# Editing an antibody Fv against a Clostridium perfringens acyl carrier protein

An aspartate sits in a loop just past the end of a helix, offering both its carboxylate and its backbone to a partner. It marks the site that an antibody Fv is modelled to cover on acyl carrier protein from Clostridium perfringens. Nothing here was measured in a lab: structures and outcomes alike are computed.

Target: MNKKEILVEVQNIFKKLGVDYEEFSVLTNNPELDSLMLMSIIVELEVTFDIEIPEEYLNEDFFLSLDNIVDNIFNIMNCQNNED

Starting Fv: VH: QVQLQQSDAELVKPGASVKISCKASGYTLTSRAIHWAKQKPEQGLEWIGYILPRYDVTKYNEKFKGKATLTADKSSSTAYMQLNSLTSEDSAVYFCKRGRLGHWGQGTTLTVSS VL: DIQMTQSPASLSVSVGETVTITCRASENIYNDLAWYQQKQGKSPQLLVYAASNLADGVPSRFSGSGSGTQYSLKINSLQSEDFGSYYCQHFDDGVLTFGGGTRLEIK

Folding the sequences together gives this model.
């Protein structure tokens, strides 16, 4: 799965959860991204991409932008899908 | 090797409940969702739902809400599906499956007979 | 809800023939389509993922293709071990959707 395909899926997750990703170039400034919403996003990411997001990835930088989320998902998928 | 070992075939009476197990080995149970599917003899596959054991989150096909309950026990590396209020329509082979593309269990045949 | 229509429902063919099985989606599924082989009494085994990528260990006589709403599995030079059932699968929003299946029988 390439980064463009990952981006489309991430945008779909945000749309389904009702999170506006177009109004905030820095996603952590979005007031809708409280701790409950972030957990919902993490669950949807893990189910959608068949990954376990390591705890060290779950920091301010991970959720800084859609590009950061996509880059991190891409890297995690490449590491974890090679285990199989 | 990734393996999903399911419990043995079951023969039960209508109205009973059954709990089918799916023991994971060769990977950490919490690292992926476990999906469940139903296959009647000589028929296609029907998705029941998934559990994401890391967060104990479930999602069900609407047809199976109230029929199936998905759980996981992290300490035994085992996922479970309980089927309630059994009828002959529940007679099928049931599969557990790791993730959206992953390895399948060997299947558990359930026969509901008076 | 996305509907997956698989055809044909069954085929009777001889060893050495070339077979094409199709799966049609009710809307664009963006190549999120897998193919499985299931031998009688066994669990399904992954053949193709993301429409065209062969899973590890799958013989090169198998190939997947398609885009949009139309997808195909092709088996070149059919072998005796290829008889069984074939299913397409789509994934969206945590939900797995299976095609109705194709039973491939020896003629």
């Amino acid at each position: 799965m390439n980064k463009k395909e990952i981006l489309v899926e991430v945008q779909n997750i945000f749309k389904k959860l009702g999170v506006d990703y177009e109004e905030f170039s820095v996603l952590t400034n979005n007031p809708e991204l409280d701790s409950l919403m972030l957990m919902s996003i993490i669950v949807e990411l893990e189910v959608t991409f068949d990954i376990e997001i390591p705890e060290e990835y779950l920091n301010e930088d991970f959720f800084l932008s859609l590009d950061n989320i996509v880059d991190n998902i891409f890297n995690i998928m490449n590491c974890q899908n090679n285990e199989d | 090797q990734v393996q999903l070992q399911q419990s043995d075939a079951e023969l039960v009476k209508p109205g009973a409940s059954v709990k089918i197990s799916c023991k994971a080995s060769g990977y950490t149970l919490t690292s992926r969702a476990i999906h469940w599917a139903k296959q009647k003899p000589e028929q296609g596959l029907e998705w029941i739902g998934y559990i994401l054991p890391r967060y104990d989150v479930t999602k069900y096909n609407e047809k199976f809400k109230g029929k199936a309950t998905l759980t996981a026990d992290k300490s035994s590396s085992t996922a479970y599906m309980q089927l309630n209020s059994l009828t002959s329509e529940d007679s099928a082979v049931y599969f557990c499956k790791r993730g959206r593309l992953g390895h399948w269990g060997q299947g558990t045949t359930l026969t509901v007979s008076s | 809800d996305i509907q997956m229509t698989q055809s044909p429902a069954s085929l009777s063919v001889s060893v050495g023939e070339t077979v094409t099985i199709t799966c049609r989606a009710s809307e664009n599924i963006y190549n999120d389509l897998a193919w499985y082989q299931q031998k009688q009494g066994k669990s399904p085994q992954l053949l193709v993922y993301a429409a065209s990528n062969l899973a590890d260990g799958v013989p090169s006589r198998f190939s997947g293709s398609g885009s949009g709403t139309q997808y195909s599995l092709k088996i070149n030079s059919l072998q005796s071990e290829d008889f069984g059932s074939y299913y397409c699968q789509h994934f969206d929003d945590g939900v797995l959707t299976f095609g109705g299946g194709t039973r491939l029988e020896i003629k």

Numbering runs sequentially along each chain rather than by an antibody scheme. Binder residues are marked VH or VL, and the others belong to the target.

The aspartate is D50. At the start, CDR-H1 and CDR-H3 reach its loop, CDR-H2 lies along the helix from M39 to V47, and CDR-L3 spans from T48 to K16 on another helix. Each trial edits the incumbent, the best design so far.

1. What follows from three VH edits, S to H at position 31, R to Y at position 32 and R to H at position 100? The calculation strongly disfavors them. VH S31 touches E52 in the starting design, while VH R32 and R100 hydrogen-bond around D50. The variant cannot be placed reliably on the target. Removing both arginines beside an acidic loop may be costly, but no single edit can be blamed.

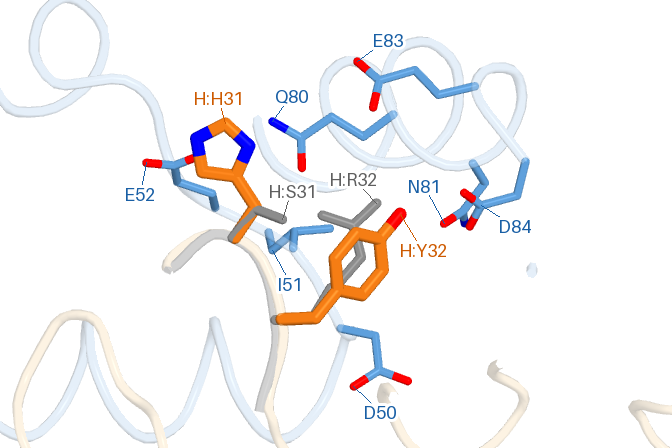
VH S to H at position 31 and R to Y at position 32, laid onto the earlier pose near D50, I51 and E52, with old side chains gray, new ones orange and target residues blue. Each close-up shows one of several predicted models, with close polar atoms joined by dashes; the text counts only contacts that most of the models share.

2. How does D to S at position 93 of VL, in CDR-L3, fare? It is favored by the calculation and becomes the incumbent. The aspartate forms a salt bridge with K16 but also lies near the negative E44. Serine only grazes N12, K16 and E44. Relief of repulsion plausibly outweighs the lost bridge, especially since VL D92 still pairs with K16.

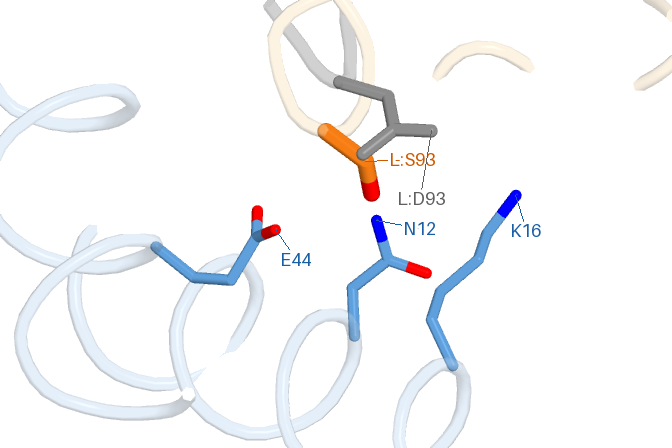
VL D to S at position 93, with N12, K16 and E44.

3. What about V to T at position 95 of VL, in the same loop? The calculation favors this edit, and it is carried forward. Neither residue keeps a consistent contact with the target, and elsewhere VH Y55 loses touch with V43. The contacts do not explain the gain.

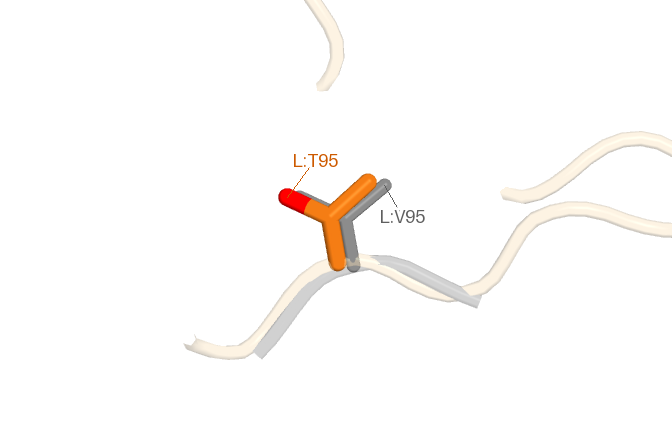
VL V to T at position 95, with no target residue close enough to draw.

4. What happens with R to Y at position 100 of VH, plus F to Y at position 91 and D to F at position 92 of VL? The set is heavily disfavored. VH Y100 rests against F49 and D50 without the arginine's hydrogen bonds. VL Y91 leaves V47 and T48, and VL F92 trades a hydrogen bond to N12 and the K16 salt bridge for contact with E9 and N12. New contacts elsewhere apparently cannot replace the lost polar pairings.

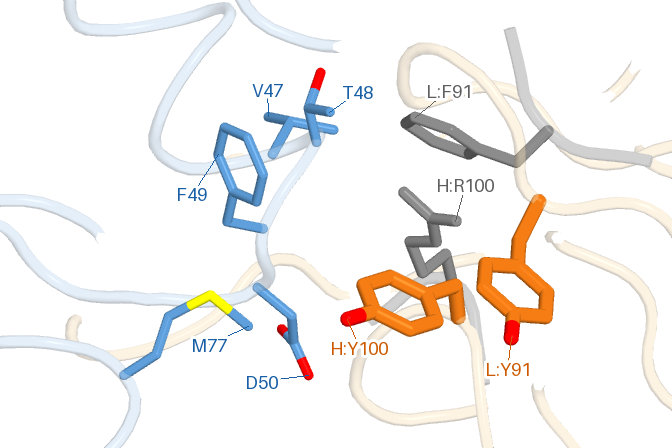
VH R to Y at position 100 and VL F to Y at position 91, with V47, T48, F49 and D50.

5. Where does F to L at position 91 of VL lead by itself? The calculation is indifferent, so the incumbent stays. Phenylalanine covers V47 and T48, whereas leucine reaches only T48. Among other small changes, VH A33 now meets V47, which may compensate. An aromatic ring seems dispensable here.

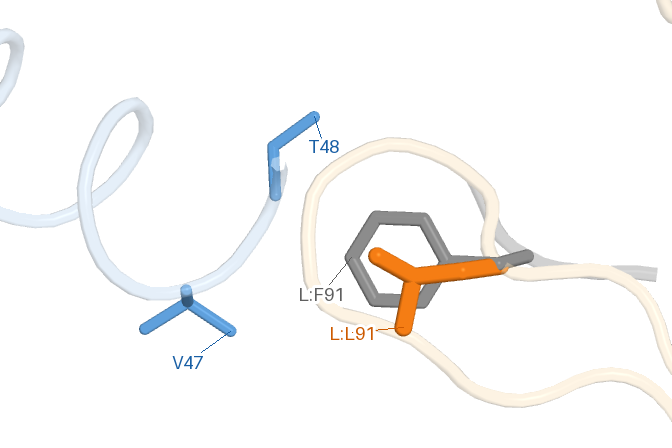
VL F to L at position 91, with V47 and T48.

6. What is the effect of R to V at position 32 of VH, in CDR-H1? It is strongly disfavored by the calculation. Valine still touches D50 but loses the hydrogen bond to its backbone. The contacts of VH S31 with E52 and of VH R100 with the body of D50 also loosen. This acidic loop appears to suit a long, positive hydrogen-bond donor.

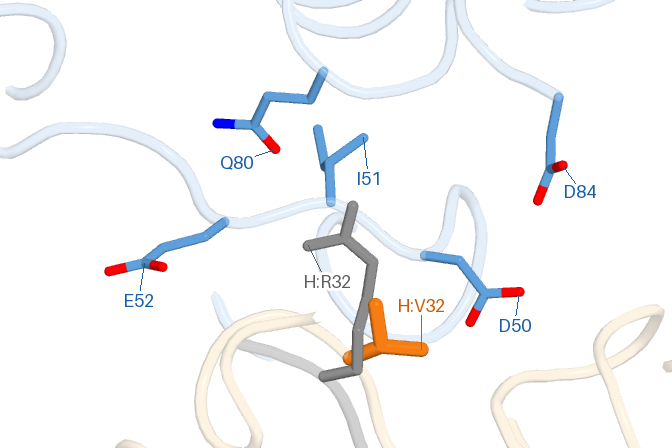
VH R to V at position 32, with D50, I51 and E52.

7. How do S to M at position 31 and Y to F at position 50 of VH fare with G to D at position 94 of VL? The calculation disfavors them by a wide margin. In the incumbent, VH S31 meets E52, VH Y50 lies against V47, and VL G94 skims E44 and V47. The variant has no dependable placement. A new carboxylate near E44 is one suspect, though the edits are not separated.

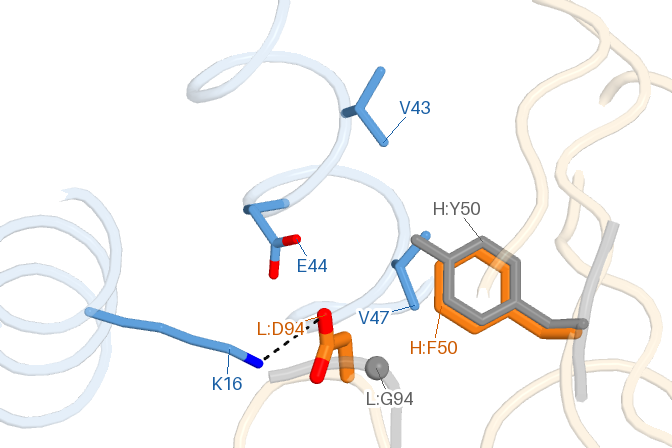
VL G to D at position 94 and VH Y to F at position 50, with K16, V43, E44 and V47.

8. What does D to K at position 92 of VL do? This edit is sharply disfavored. The aspartate hydrogen-bonds to N12 and forms a salt bridge with K16. With lysine, the model finds no convincing arrangement of the complex. Swapping attraction to K16 for repulsion is the likely cause: even a mostly acidic target has positive spots.

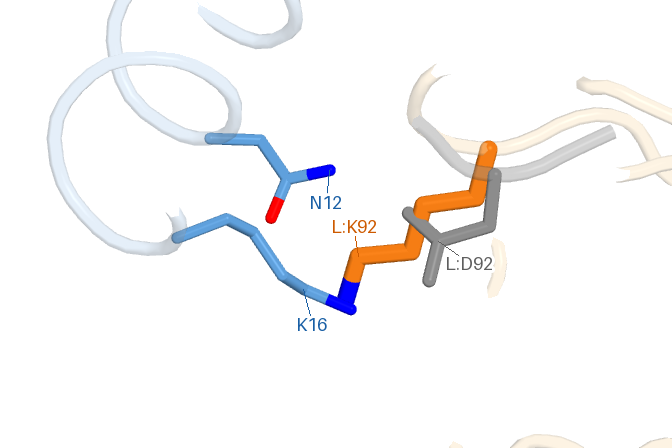
VL D to K at position 92, laid onto the earlier pose beside N12 and K16.

9. What comes of Y to L at position 50 of VH, in CDR-H2? The calculation strongly disfavors it. Tyrosine lies against V47, but leucine makes no lasting contact. The Fv settles differently, and VH S31 and R32 lose their hold on E52 and D50. The tyrosine's size and shape probably help seat the helix, which hydrophobicity alone does not achieve.

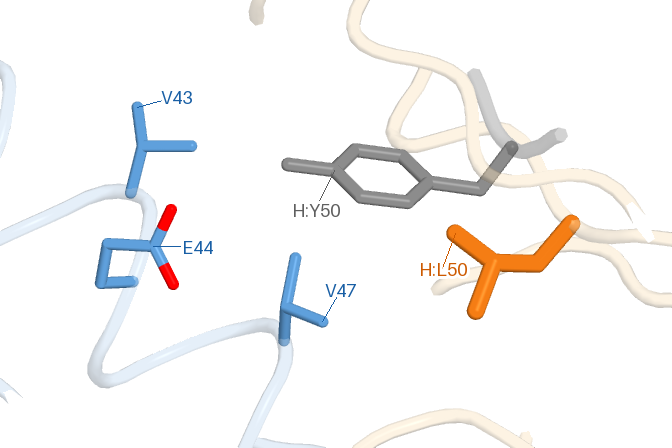
VH Y to L at position 50, with V43, E44 and V47.

10. How do Y to F at position 55 and R to H at position 100 of VH combine with F to L at position 91 of VL? The combination is favored, and all three edits enter the incumbent. VH F55 stays against M39 and I42 but gives up E46, including the tyrosine's hydrogen bond. VH H100 drops the bond to the T48 backbone, keeps its own backbone bond to D50 and adds a side-chain one. The VH L101 backbone now bonds to D50 too, while VL L91 keeps only T48 and VL Y30 meets V8. The VL edit was neutral alone, so closer bonding around D50 is an attractive explanation, but neither VH edit is isolated.

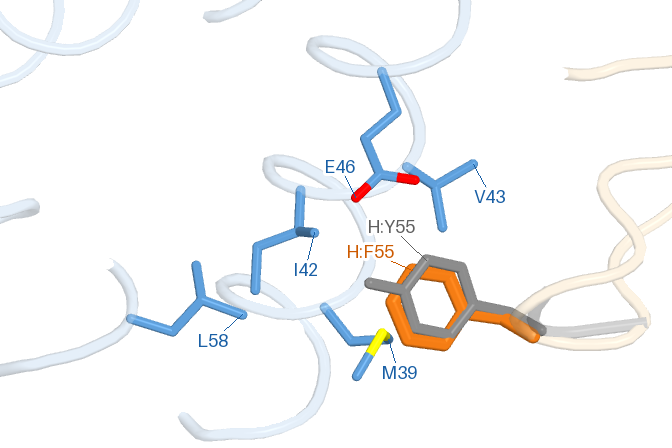
VH Y to F at position 55, with M39, I42, V43 and E46.

11. What results from L to I at position 29 and L to I at position 101 of VH, with Y to T at position 30 of VL? The calculation disfavors the set. VH position 29 has no regular target contact with either residue, and VH I101 preserves the backbone bond to D50. In CDR-L1, VL T30 exchanges the tyrosine's contact with V8 for a hydrogen bond to E9. These contacts offer no clear reason for the decline.

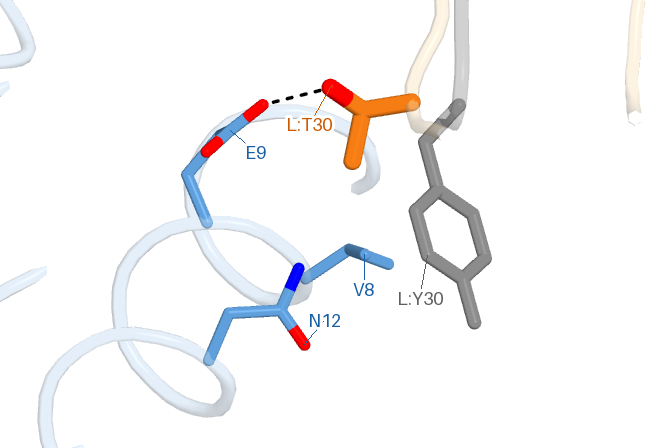
VL Y to T at position 30, with V8, E9 and N12.

12. And Y to T at position 30 of VL alone? It is neither favored nor disfavored, and VL Y30 remains. Here threonine touches V8, E9 and N12 and hydrogen-bonds to E9, so added contacts need not improve a design. This edit alone does not account for the decline in trial 11.

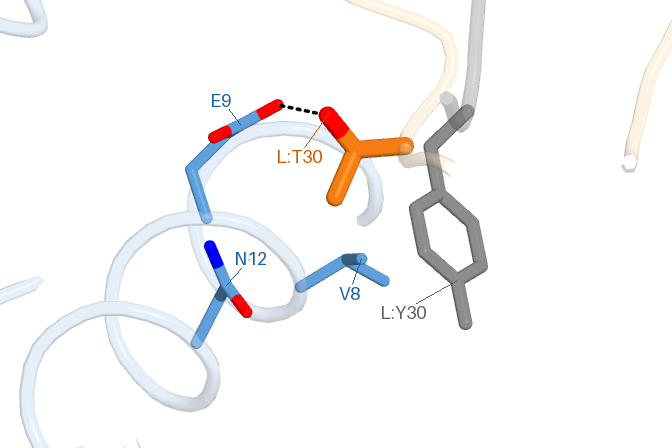
VL Y to T at position 30 as a single edit, with V8, E9 and N12.

13. What if CDR-H3 of VH takes G to H at position 99, H to N at position 100 and L to H at position 101? The calculation heavily disfavors this version. In the incumbent, VH G99 just brushes D50, while VH H100 and L101 hydrogen-bond to it. The variant cannot be positioned with confidence. Replacing glycine may crowd or reshape the loop, although any of the edits could contribute.

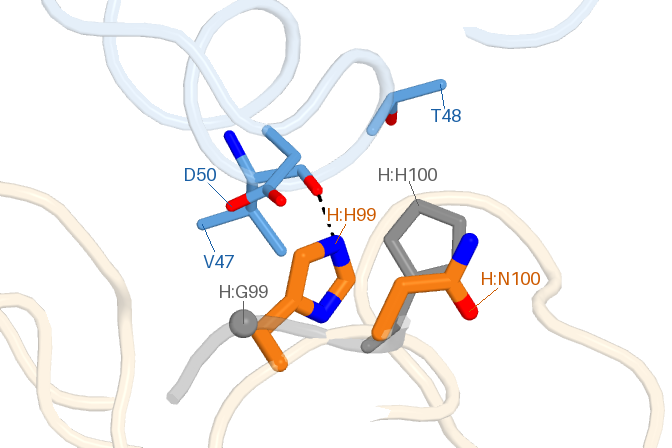
VH G to H at position 99 and H to N at position 100, with V47, T48 and D50.

14. How do L to A at position 52 and H to R at position 100 of VH fare alongside L to N at position 91 of VL? They are strongly disfavored by the calculation. Alanine only skims V43, where leucine sits snugly. VH R100 and VL N91 both bond to the T48 backbone, and VH R32 gains a salt bridge with D50, but VH positions 100 and 101 lose their hydrogen bonds to D50. Those losses and the thinner hydrophobic cover are both plausible causes.

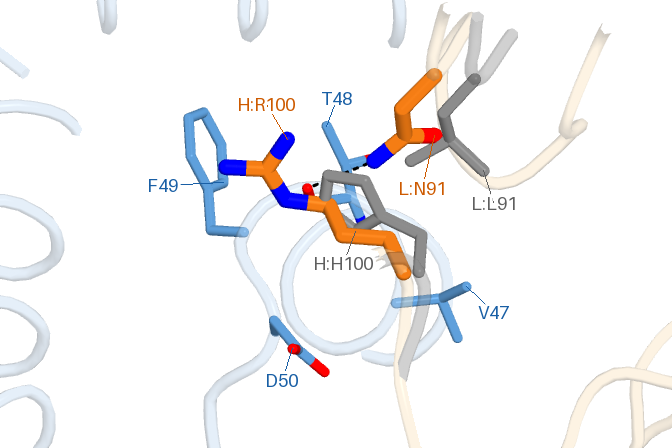
VH H to R at position 100 and VL L to N at position 91, with V47, T48, F49 and D50.

15. What does R to N at position 98 of VH, at the base of CDR-H3, bring? The calculation disfavors it sharply. The arginine, which bridged to D84 at the start, makes only glancing contact with it in the incumbent. Asparagine makes no stable contact, and VH S31 leaves E52. Such small changes hardly explain the drop, so the arginine may support the loop or supply useful positive charge.

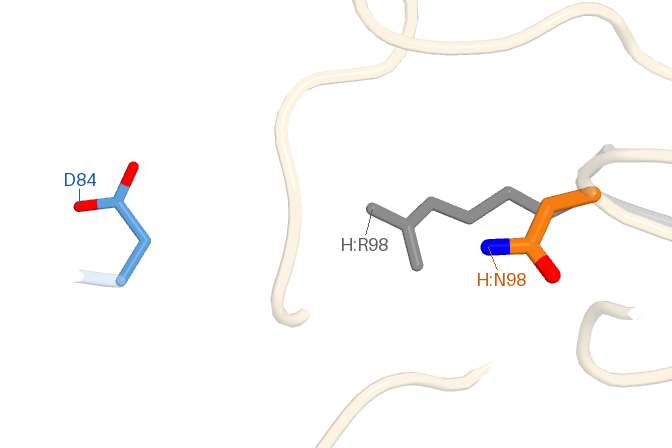
VH R to N at position 98, with D84.

16. What about L to I at position 101 of VH alone? The calculation shows no preference, and the incumbent stands. Both residues bond to D50 through the backbone, which probably explains the tolerance. With trial 12, this points to VH I29, or the combination of edits, as the trouble in trial 11.

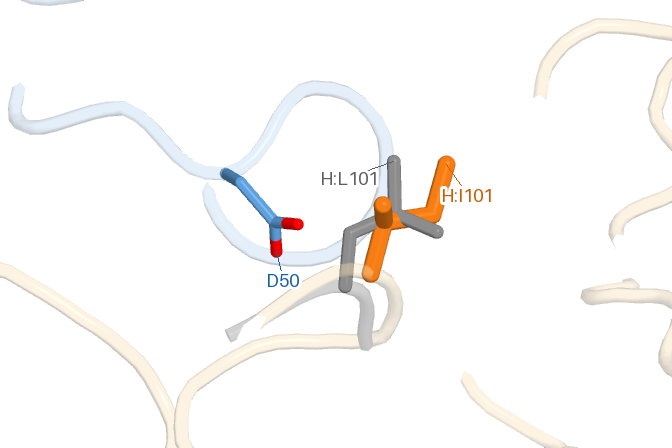
VH L to I at position 101, with D50.

The best design overall comes from trial 10. In VH it carries Y to F at position 55 and R to H at position 100. In VL it carries F to L at position 91, D to S at position 93 and V to T at position 95. The calculation strongly favors it over the start, though its predicted interface is only moderately confident.

Final Fv: VH: QVQLQQSDAELVKPGASVKISCKASGYTLTSRAIHWAKQKPEQGLEWIGYILPRFDVTKYNEKFKGKATLTADKSSSTAYMQLNSLTSEDSAVYFCKRGHLGHWGQGTTLTVSS VL: DIQMTQSPASLSVSVGETVTITCRASENIYNDLAWYQQKQGKSPQLLVYAASNLADGVPSRFSGSGSGTQYSLKINSLQSEDFGSYYCQHLDSGTLTFGGGTRLEIK

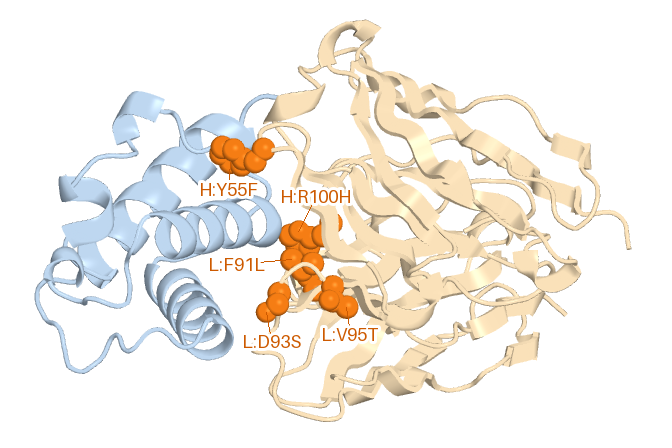
The whole final complex, with the target pale blue, the binder pale orange and side chains that differ from the start as orange spheres.

What does this target want from a binder? Around D50, the predictions favor hydrogen-bond donors: arginine at VH 32 and, in the best design, histidine at VH 100 with the backbones of VH 100 and 101. They also favor keeping VH R98 despite its marginal contact. VH R54, never edited, forms modelled salt bridges with E46 and E52.

Along the helix, the favored design offers nonpolar surfaces: VH Y50 at V47, VH L52 and V57 at V43, VH F55 at M39 and I42, and leucine at VL 91 against T48, where phenylalanine also served. Near K16, the predictions favor aspartate at VL 92, neutral serine at VL 93 and, for unclear reasons, threonine at VL 95.

They disfavor a positive charge facing K16, a carboxylate near E44, valine or leucine in place of VH R32 or Y50 respectively, and, on the evidence of grouped edits only, changes that strip away the hydrogen bonds from CDR-H3 to D50.